# Nanobody variants against a bacterial response regulator receiver protein

The target was a bacterial response regulator receiver protein.

Target sequence: MTKDINVMIVDDEREILKMLETAFRKSEFKSVKSFYNPVEAVRAYDGSNFDVVLLDIMMPEMDGIEVLNKLKEKNKNVKVIMMTAYSTLDRVLKSHKIGADHYILKPFRNLRDVEAKIRQVLAE

Starting nanobody (VHH), numbered sequentially along the chain: QVQLVESGGGMVQPGGSLRLSCAASGFTESDSYSSWVRRAPGKGPEWVSVINDNIGSTSYADSVEGRFTISRDNAKNTLYLQMNSLKPEDTALYYCARLVIDEGHIGVMYWGQGTQVTVSS

Predicted complex (target, then binder):
């Protein structure tokens, strides 16, 4: 099941990318590809080459809501899990920006929950 | 199983008022945000109002500020939207949405089915 799953990770914090890559190394995902630069992530997405995207909200060149919208232009059914802190989520919701249906809050409680969330989203 | 059910929509003349309700069931006690989101004909969703269910702080889209009031009754597990001074541009399908965040810092947005509000003379 997870052997066929391609995961994209987009975050402008190198430490987050390394943490998730390390945690997912023991997972049975087919591929895990991380992008520090959100513009490059959007460019790499072809509408079907990733099954789920873990997407940080606050990034300096292109915020995660803008990335989400650009991914949906390529595939309206793209499965996205937003990554954010409570304070960021509060601000985004109060600024009336539409996000995804799935969220993971930083700091991560444990990385097994992140992997479990990916599986939950894909089972929908 | 969790459920959100909107009610209170209908037809009203410009300048009129409506109160929308969203009854929630099946949710466990968790951190959450509750929202009203509307979709006007031919348009994408517009986030109208948000309340932080834990602390009660609210916010509103500029287009409804001063006219709409979000509130909730915790005893009834019901979210409300009081809409005053309604305008034709408020015509839309209104959804309630609830973002629930569990102890593991995992969040899921739940949606109701929507209730129609039509403002016309």
């Amino acid at each position: 099941m997870t052997k066929d799953i391609n995961v994209m990770i987009v975050d402008d914090e190198r430490e987050i990318l390394k943490m998730l890559e390390t945690a997912f190394r023991k997972s049975e995902f087919k591929s895990v590809k991380s992008f520090y630069n959100p513009v490059e992530a959007v460019r790499a997405y072809d509408g079907s080459n990733f099954d789920v995207v873990l997407l940080d909200i606050m990034m300096p060149e292109m915020d995660g809501i803008e990335v989400l919208n650009k991914l949906k232009e390529k595939n309206k059914n793209v499965k996205v899990i937003m990554m954010t802190a409570y304070s960021t989520l509060d601000r985004v919701l109060k600024s009336h920006k539409i996000g995804a249906d799935h969220y993971i809050l930083k700091p991560f409680r444990n990385l097994r929950d992140v992997e479990a969330k990916i599986r939950q989203v894909l089972a929908e | 199983q969790v459920q959100l059910v909107e009610s209170g929509g209908g037809m009203v003349q410009p300048g009129g008022s409506l109160r929308l309700s969203c009854a929630a069931s099946g949710f466990t006690e968790s951190d959450s945000y509750s929202s009203w989101v509307r979709r006007a004909p031919g348009k994408g969703p517009e986030w109208v109002s948000v309340i932080n269910d834990n602390i009660g702080s609210t916010s509103y889209a500029d287009s409804v500020e001063g006219r709409f009031t979000i509130s909730r009754d915790n005893a009834k597990n019901t979210l409300y939207l009081q809409m005053n001074s309604l305008k034709p541009e408020d015509t839309a399908l209104y959804y309630c949405a609830r973002l629930v965040i569990d102890e593991g810092h995992i969040g899921v947005m739940y949606w109701g089915q929507g209730t129609q509000v039509t403002v016309s003379s």

All structures and binding outcomes below are computed predictions, not measurements.

## 1. G104P

For the G104P variant, the predicted strength of binding shrank relative to the starting design. G104, in the binder's CDR3 loop, had only grazed target R109 and D113, and with proline there the complex could not be modelled reliably. Proline restricts the backbone and has no amide hydrogen, so it may have disturbed the shape of the loop. The starting design was kept.

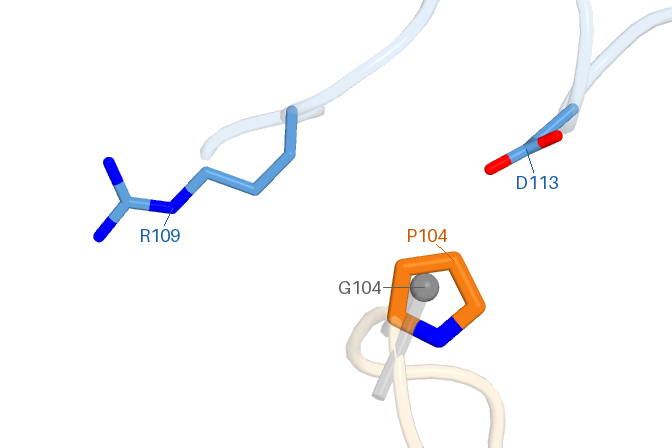
G104P near target R109 and D113, with the old side chain in gray, the new one in orange and target residues in blue. Dashes in these pictures mark polar contacts in a single prediction; only those that persist from model to model count as bonds in the text.

## 2. M109R

With M109R in place, predicted binding fell. M109 in CDR3 had rested against target D101, and the two residues shared a hydrogen bond between their backbones. Arginine might be expected to pair with that aspartate, but the variant had no dependable placement on the target, so its contacts could not explain the loss. The mutation was dropped.

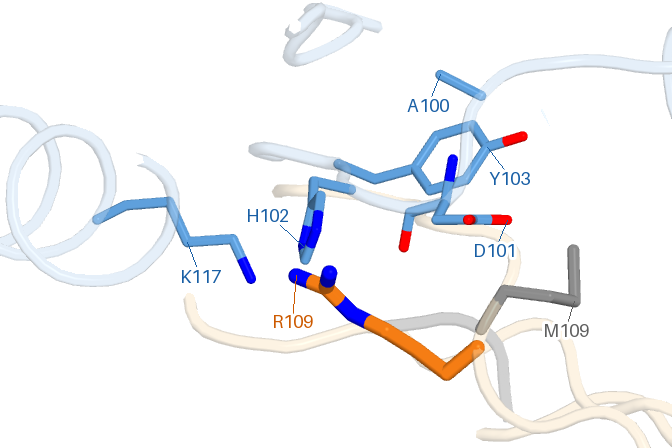
M109R laid onto the earlier design's pose, with target A100, D101, H102, Y103 and K117.

## 3. G104N

According to the prediction, G104N made the binder better at holding the target. Where glycine had made only glancing contact, asparagine lay against target D113 and hydrogen-bonded to it. A short polar side chain probably suited this spot because it could reach the target helix without crowding it.

Binder H105 also gained packing against target P107 and a hydrogen bond to target R109, while the bonds from binder S57 to target K94 and from the binder's E103 backbone to R109 were lost. The variant became the best design so far.

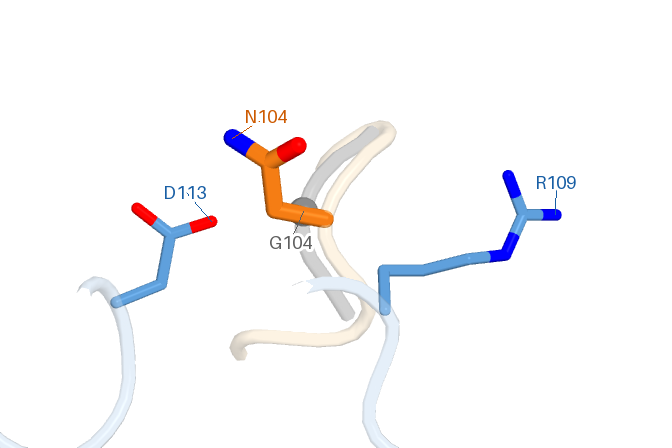
G104N beside target R109 and D113.

## 4. V108T

Versus the best design so far, V108T was predicted to bind better. V108 in CDR3 had brushed target D101, H102 and K117, whereas threonine formed a hydrogen bond to K117. The backbone of binder G107 also regained a bond to that lysine, one present in the starting design.

Threonine has nearly the shape of valine, with a hydroxyl in place of a methyl group. It likely gave the lysine a polar partner without needing more room. V108T was carried forward with G104N.

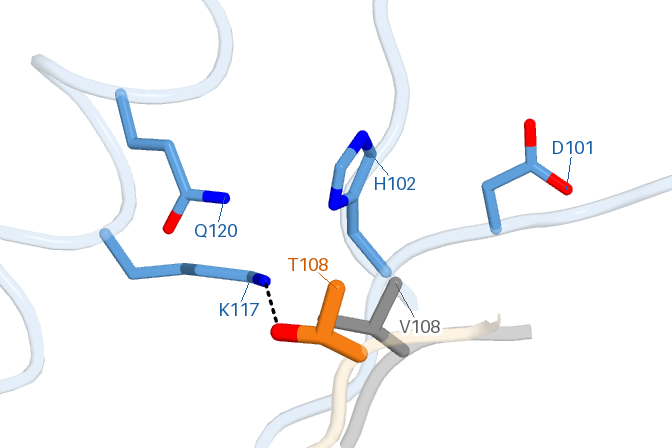
V108T among target D101, H102, K117 and Q120.

## 5. I106D

The model indicated that I106D greatly weakened the interface with the target. I106 in CDR3 had nestled against target I104, D113 and K117, bridging a strand and a helix. No reliable bound arrangement emerged for the aspartate variant.

The site probably needs a nonpolar side chain to cover target I104 and the hydrocarbon part of K117. Aspartate would remove that cover and could bring a negative charge close to D113. Isoleucine was retained.

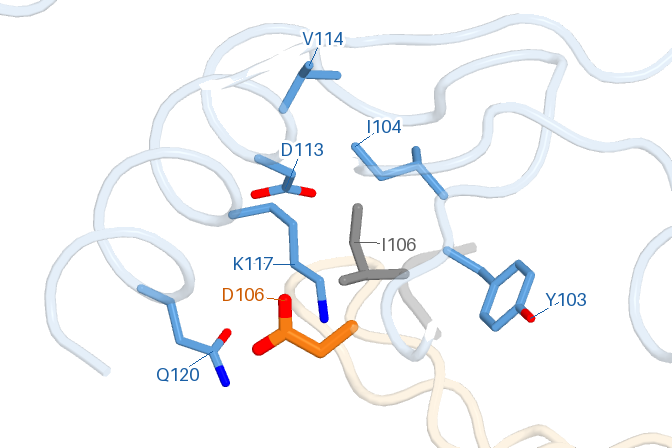
I106D with surrounding target residues, including I104, D113 and K117.

## 6. H105G

When H105G was applied to the binder, predicted binding went up. H105 in CDR3 had contacted target Y86, L105, P107 and R109 and hydrogen-bonded to the P107 backbone. Glycine kept only the position's backbone-to-backbone bond with target L105.

Elsewhere, binder S57 and S59 gained hydrogen bonds to target K94 and its backbone, respectively. Binder Y33 exchanged packing against target L89 for Y86, and binder D31 lost its contacts with Y86. Removing the ring may have let the nanobody settle better as a whole, although the local contacts alone did not explain the gain. H105G joined G104N and V108T in the best design so far.

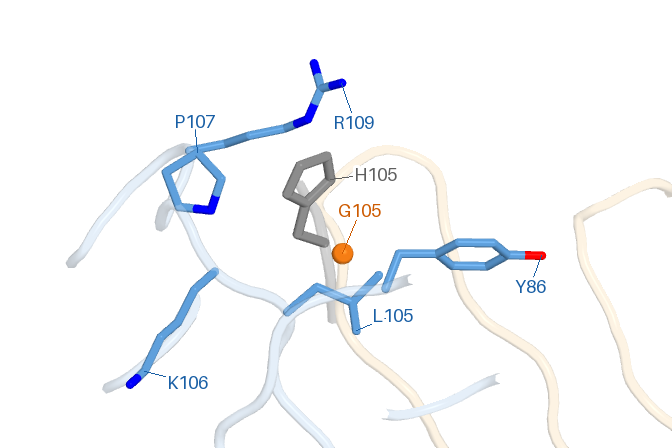
H105G with target Y86, L105, K106, P107 and R109.

## 7. S57R

For the S57R variant, the computed strength of binding dropped sharply. S57 in CDR2 had hydrogen-bonded to target K94, and arginine instead formed a salt bridge with target D90. Binder W47 lost its backbone bond to target H96 and its packing against I98, and binder S59 lost its bond to the K94 backbone.

New packing of binder Y33 against target L89, and of W47 against target L93, did not compensate. Accommodating the long side chain may have shifted this side of the nanobody at a cost greater than the salt bridge repaid. Serine was kept.

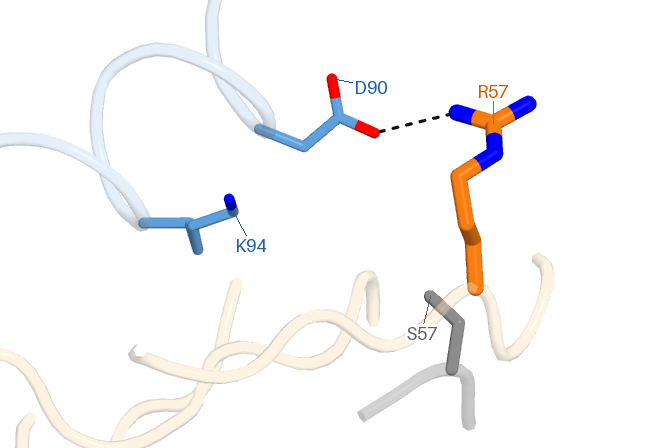
S57R beside target D90 and K94.

## 8. T108H

With T108H in place, modelled binding fell steeply. Threonine's hydrogen bond to target K117 gave way to one between histidine and target H102. Farther off, binder W47 and S59 lost their bonds to target H96, and binder S57 lost its bond to target K94, although binder Y33 gained contact with target L89.

Together with round 4, this suggested that position 108 suits a compact polar side chain, and that a bulkier ring can unsettle distant contacts. Threonine stayed.

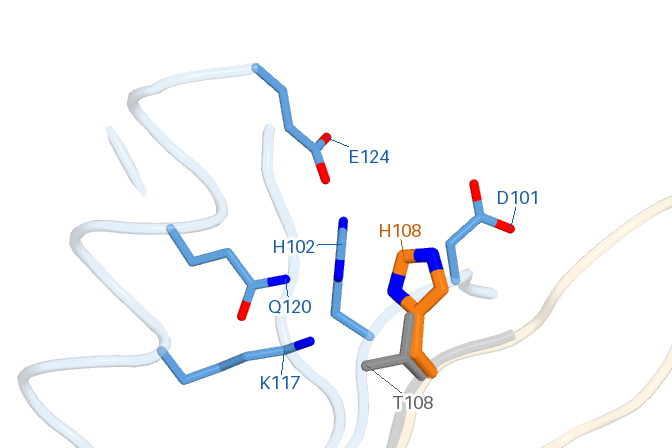
T108H among target D101, H102, K117, Q120 and E124.

## 9. G107N

According to the prediction, G107N made the binder far worse at holding the target. The backbone of G107 in CDR3 had hydrogen-bonded both to the backbone of target Y103 and to target K117. The asparagine variant could not be placed with any certainty.

Glycine probably allows the close approach needed to pair with this target strand, leaving little space for a side chain. The mutation was not carried forward.

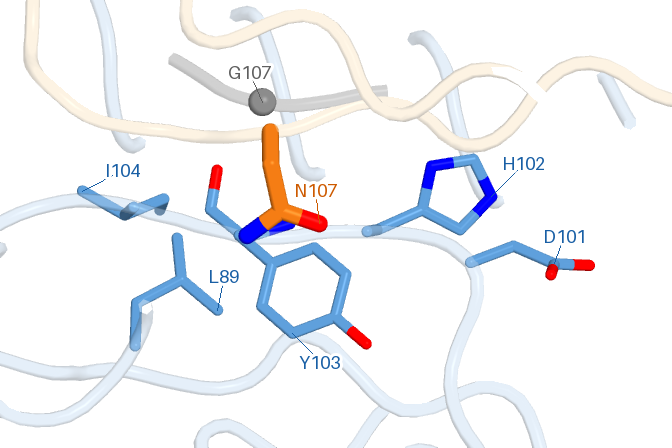
G107N laid onto the earlier design's pose, with target L89, D101, H102, Y103 and I104.

## 10. M109Y

Compared with the best design so far, M109Y was predicted to bind worse. Tyrosine preserved methionine's backbone bond and packing with target D101 and added contact with target Y103. The backbone of binder Y60 also gained a bond to target H96.

These added contacts did not account for the decline. Since arginine had also fared worse here, a flexible, nonpolar side chain may fit best. Methionine was retained.

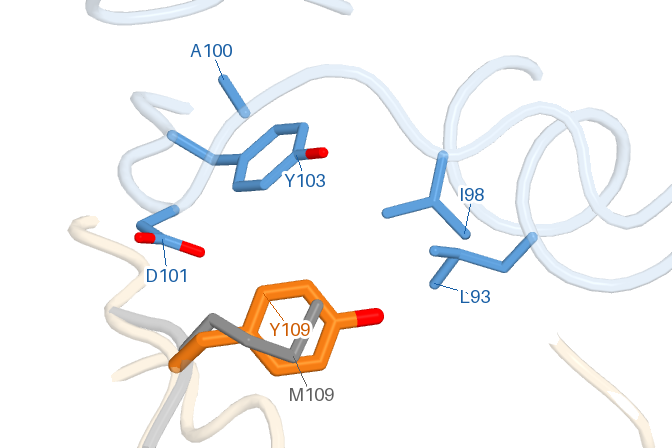
M109Y with target L93, I98, A100, D101 and Y103.

## 11. E103W

The model indicated that E103W left the interface about as strong as before. In the best design so far, the backbone of E103 in CDR3 again had a hydrogen bond to target R109. Tryptophan only skimmed that arginine, while binder I101 gained packing against target Y86.

The large ring found no real surface to cover, and the lost bond was apparently either minor or offset by the new packing. Glutamate was kept.

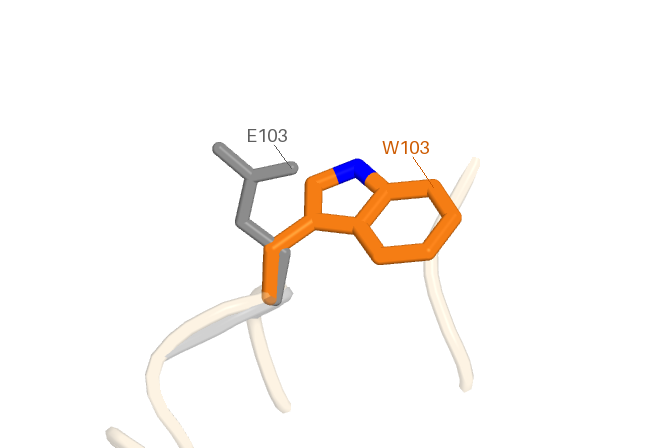
E103W, with no target residue near enough to be drawn.

## 12. V50N

When V50N was introduced, predicted binding went down. V50 in CDR2 had sat against target L93, whereas asparagine hydrogen-bonded to the L93 backbone and to target H96. Binder Y33 gained contact with target L89 but lost its packing against Y86 and D90, along with its bond to D90.

The new polar bonds probably could not make up for the nonpolar contact with the leucine and the disturbance to Y33. Valine remained in place.

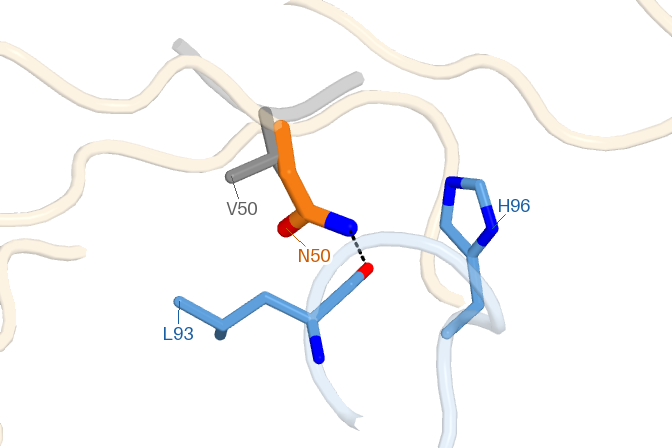
V50N beside target L93 and H96.

## 13. N104D

For the N104D variant, the predicted strength of binding held roughly steady. Aspartate lay against target D113 as asparagine had, though it brought two negative charges close together. The two side chains are almost the same shape, so fit may matter more than charge at this position. Asparagine was kept.

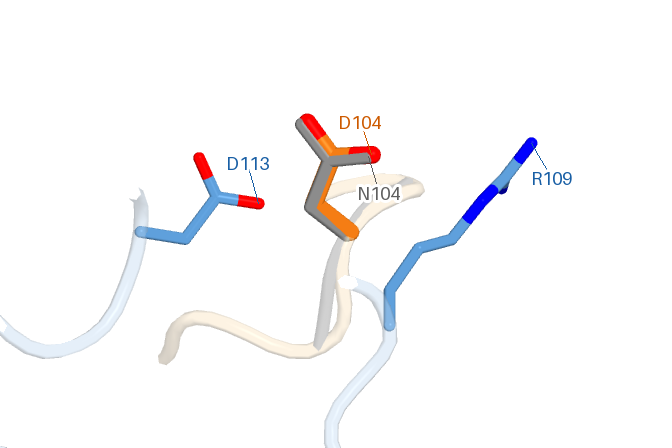
N104D near target R109 and D113.

## 14. N104Y

With N104Y in place, computed binding fell. Tyrosine, like asparagine, rested against target D113, so the contacts offered no clear cause. Across the variants at position 104, a plausible reading was that glycine offered too little contact, proline too much constraint and tyrosine too much bulk, while asparagine and aspartate fitted. The best design so far was unchanged.

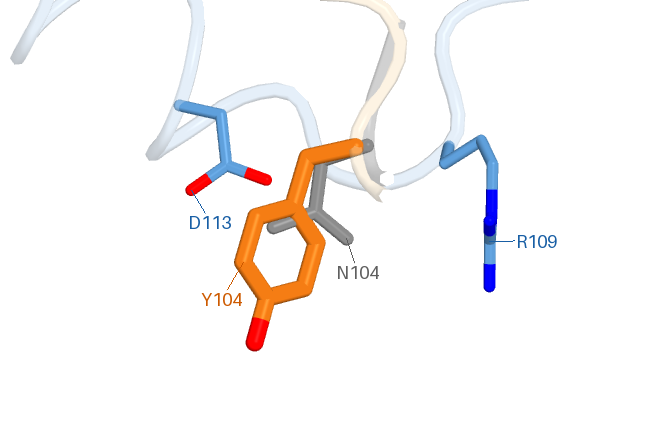
N104Y alongside target R109 and D113.

## 15. I55D

According to the prediction, I55D improved the binder's hold on the target. Neither isoleucine nor aspartate at this CDR2 position made a consistent contact with the target, leaving the gain without a direct explanation. An effect on loop shape or longer-range electrostatics was possible. The mutation was kept.

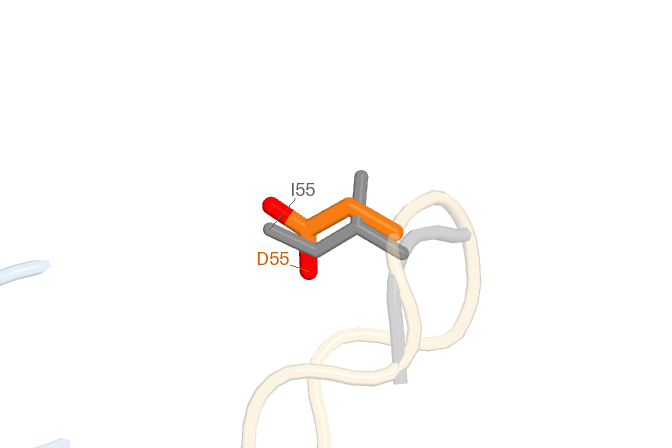
I55D, with no target residue close enough to be shown.

## The best design and what the target favors

The best design overall carried I55D, G104N, H105G and V108T. It was predicted to bind far better than the starting design, and its interface was modelled with confidence.

Final sequence: QVQLVESGGGMVQPGGSLRLSCAASGFTESDSYSSWVRRAPGKGPEWVSVINDNDGSTSYADSVEGRFTISRDNAKNTLYLQMNSLKPEDTALYYCARLVIDENGIGTMYWGQGTQVTVSS

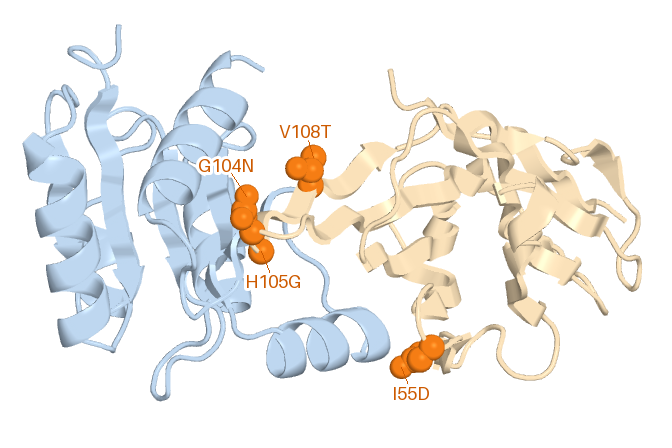
The whole final complex, with the target in pale blue, the binder in pale orange and the side chains that differ from the start as orange spheres.

The predictions favored a CDR3 running along the target strand, with the backbones of binder G105, G107 and M109 bonded to those of target L105, Y103 and D101, respectively. Among the residues tested, glycine was preferred at binder positions 105 and 107, nonpolar isoleucine at 106 and methionine at 109. Toward the adjacent helix, short polar side chains did best: asparagine or aspartate at 104 against target D113, and threonine at 108 bonded to target K117.

On the second patch, the predictions favored nonpolar V50 against target L93 and small, polar S57 beside target K94. Aspartate was preferred to isoleucine at binder position 55, outside direct contact. Binder Y33 and L99 also covered L93, W47 and S59 engaged target H96, and W111 bonded to target D101, although none of these positions was varied.

The predictions weighed most heavily against aspartate at binder position 106 and larger side chains at 57, 107 and 108. They also disfavored proline or tyrosine at 104, arginine or tyrosine at 109, and asparagine at 50. At positions 50, 57 and 108, a compact residue that preserved the surrounding contacts was favored over one that made a new hydrogen bond or salt bridge at their expense.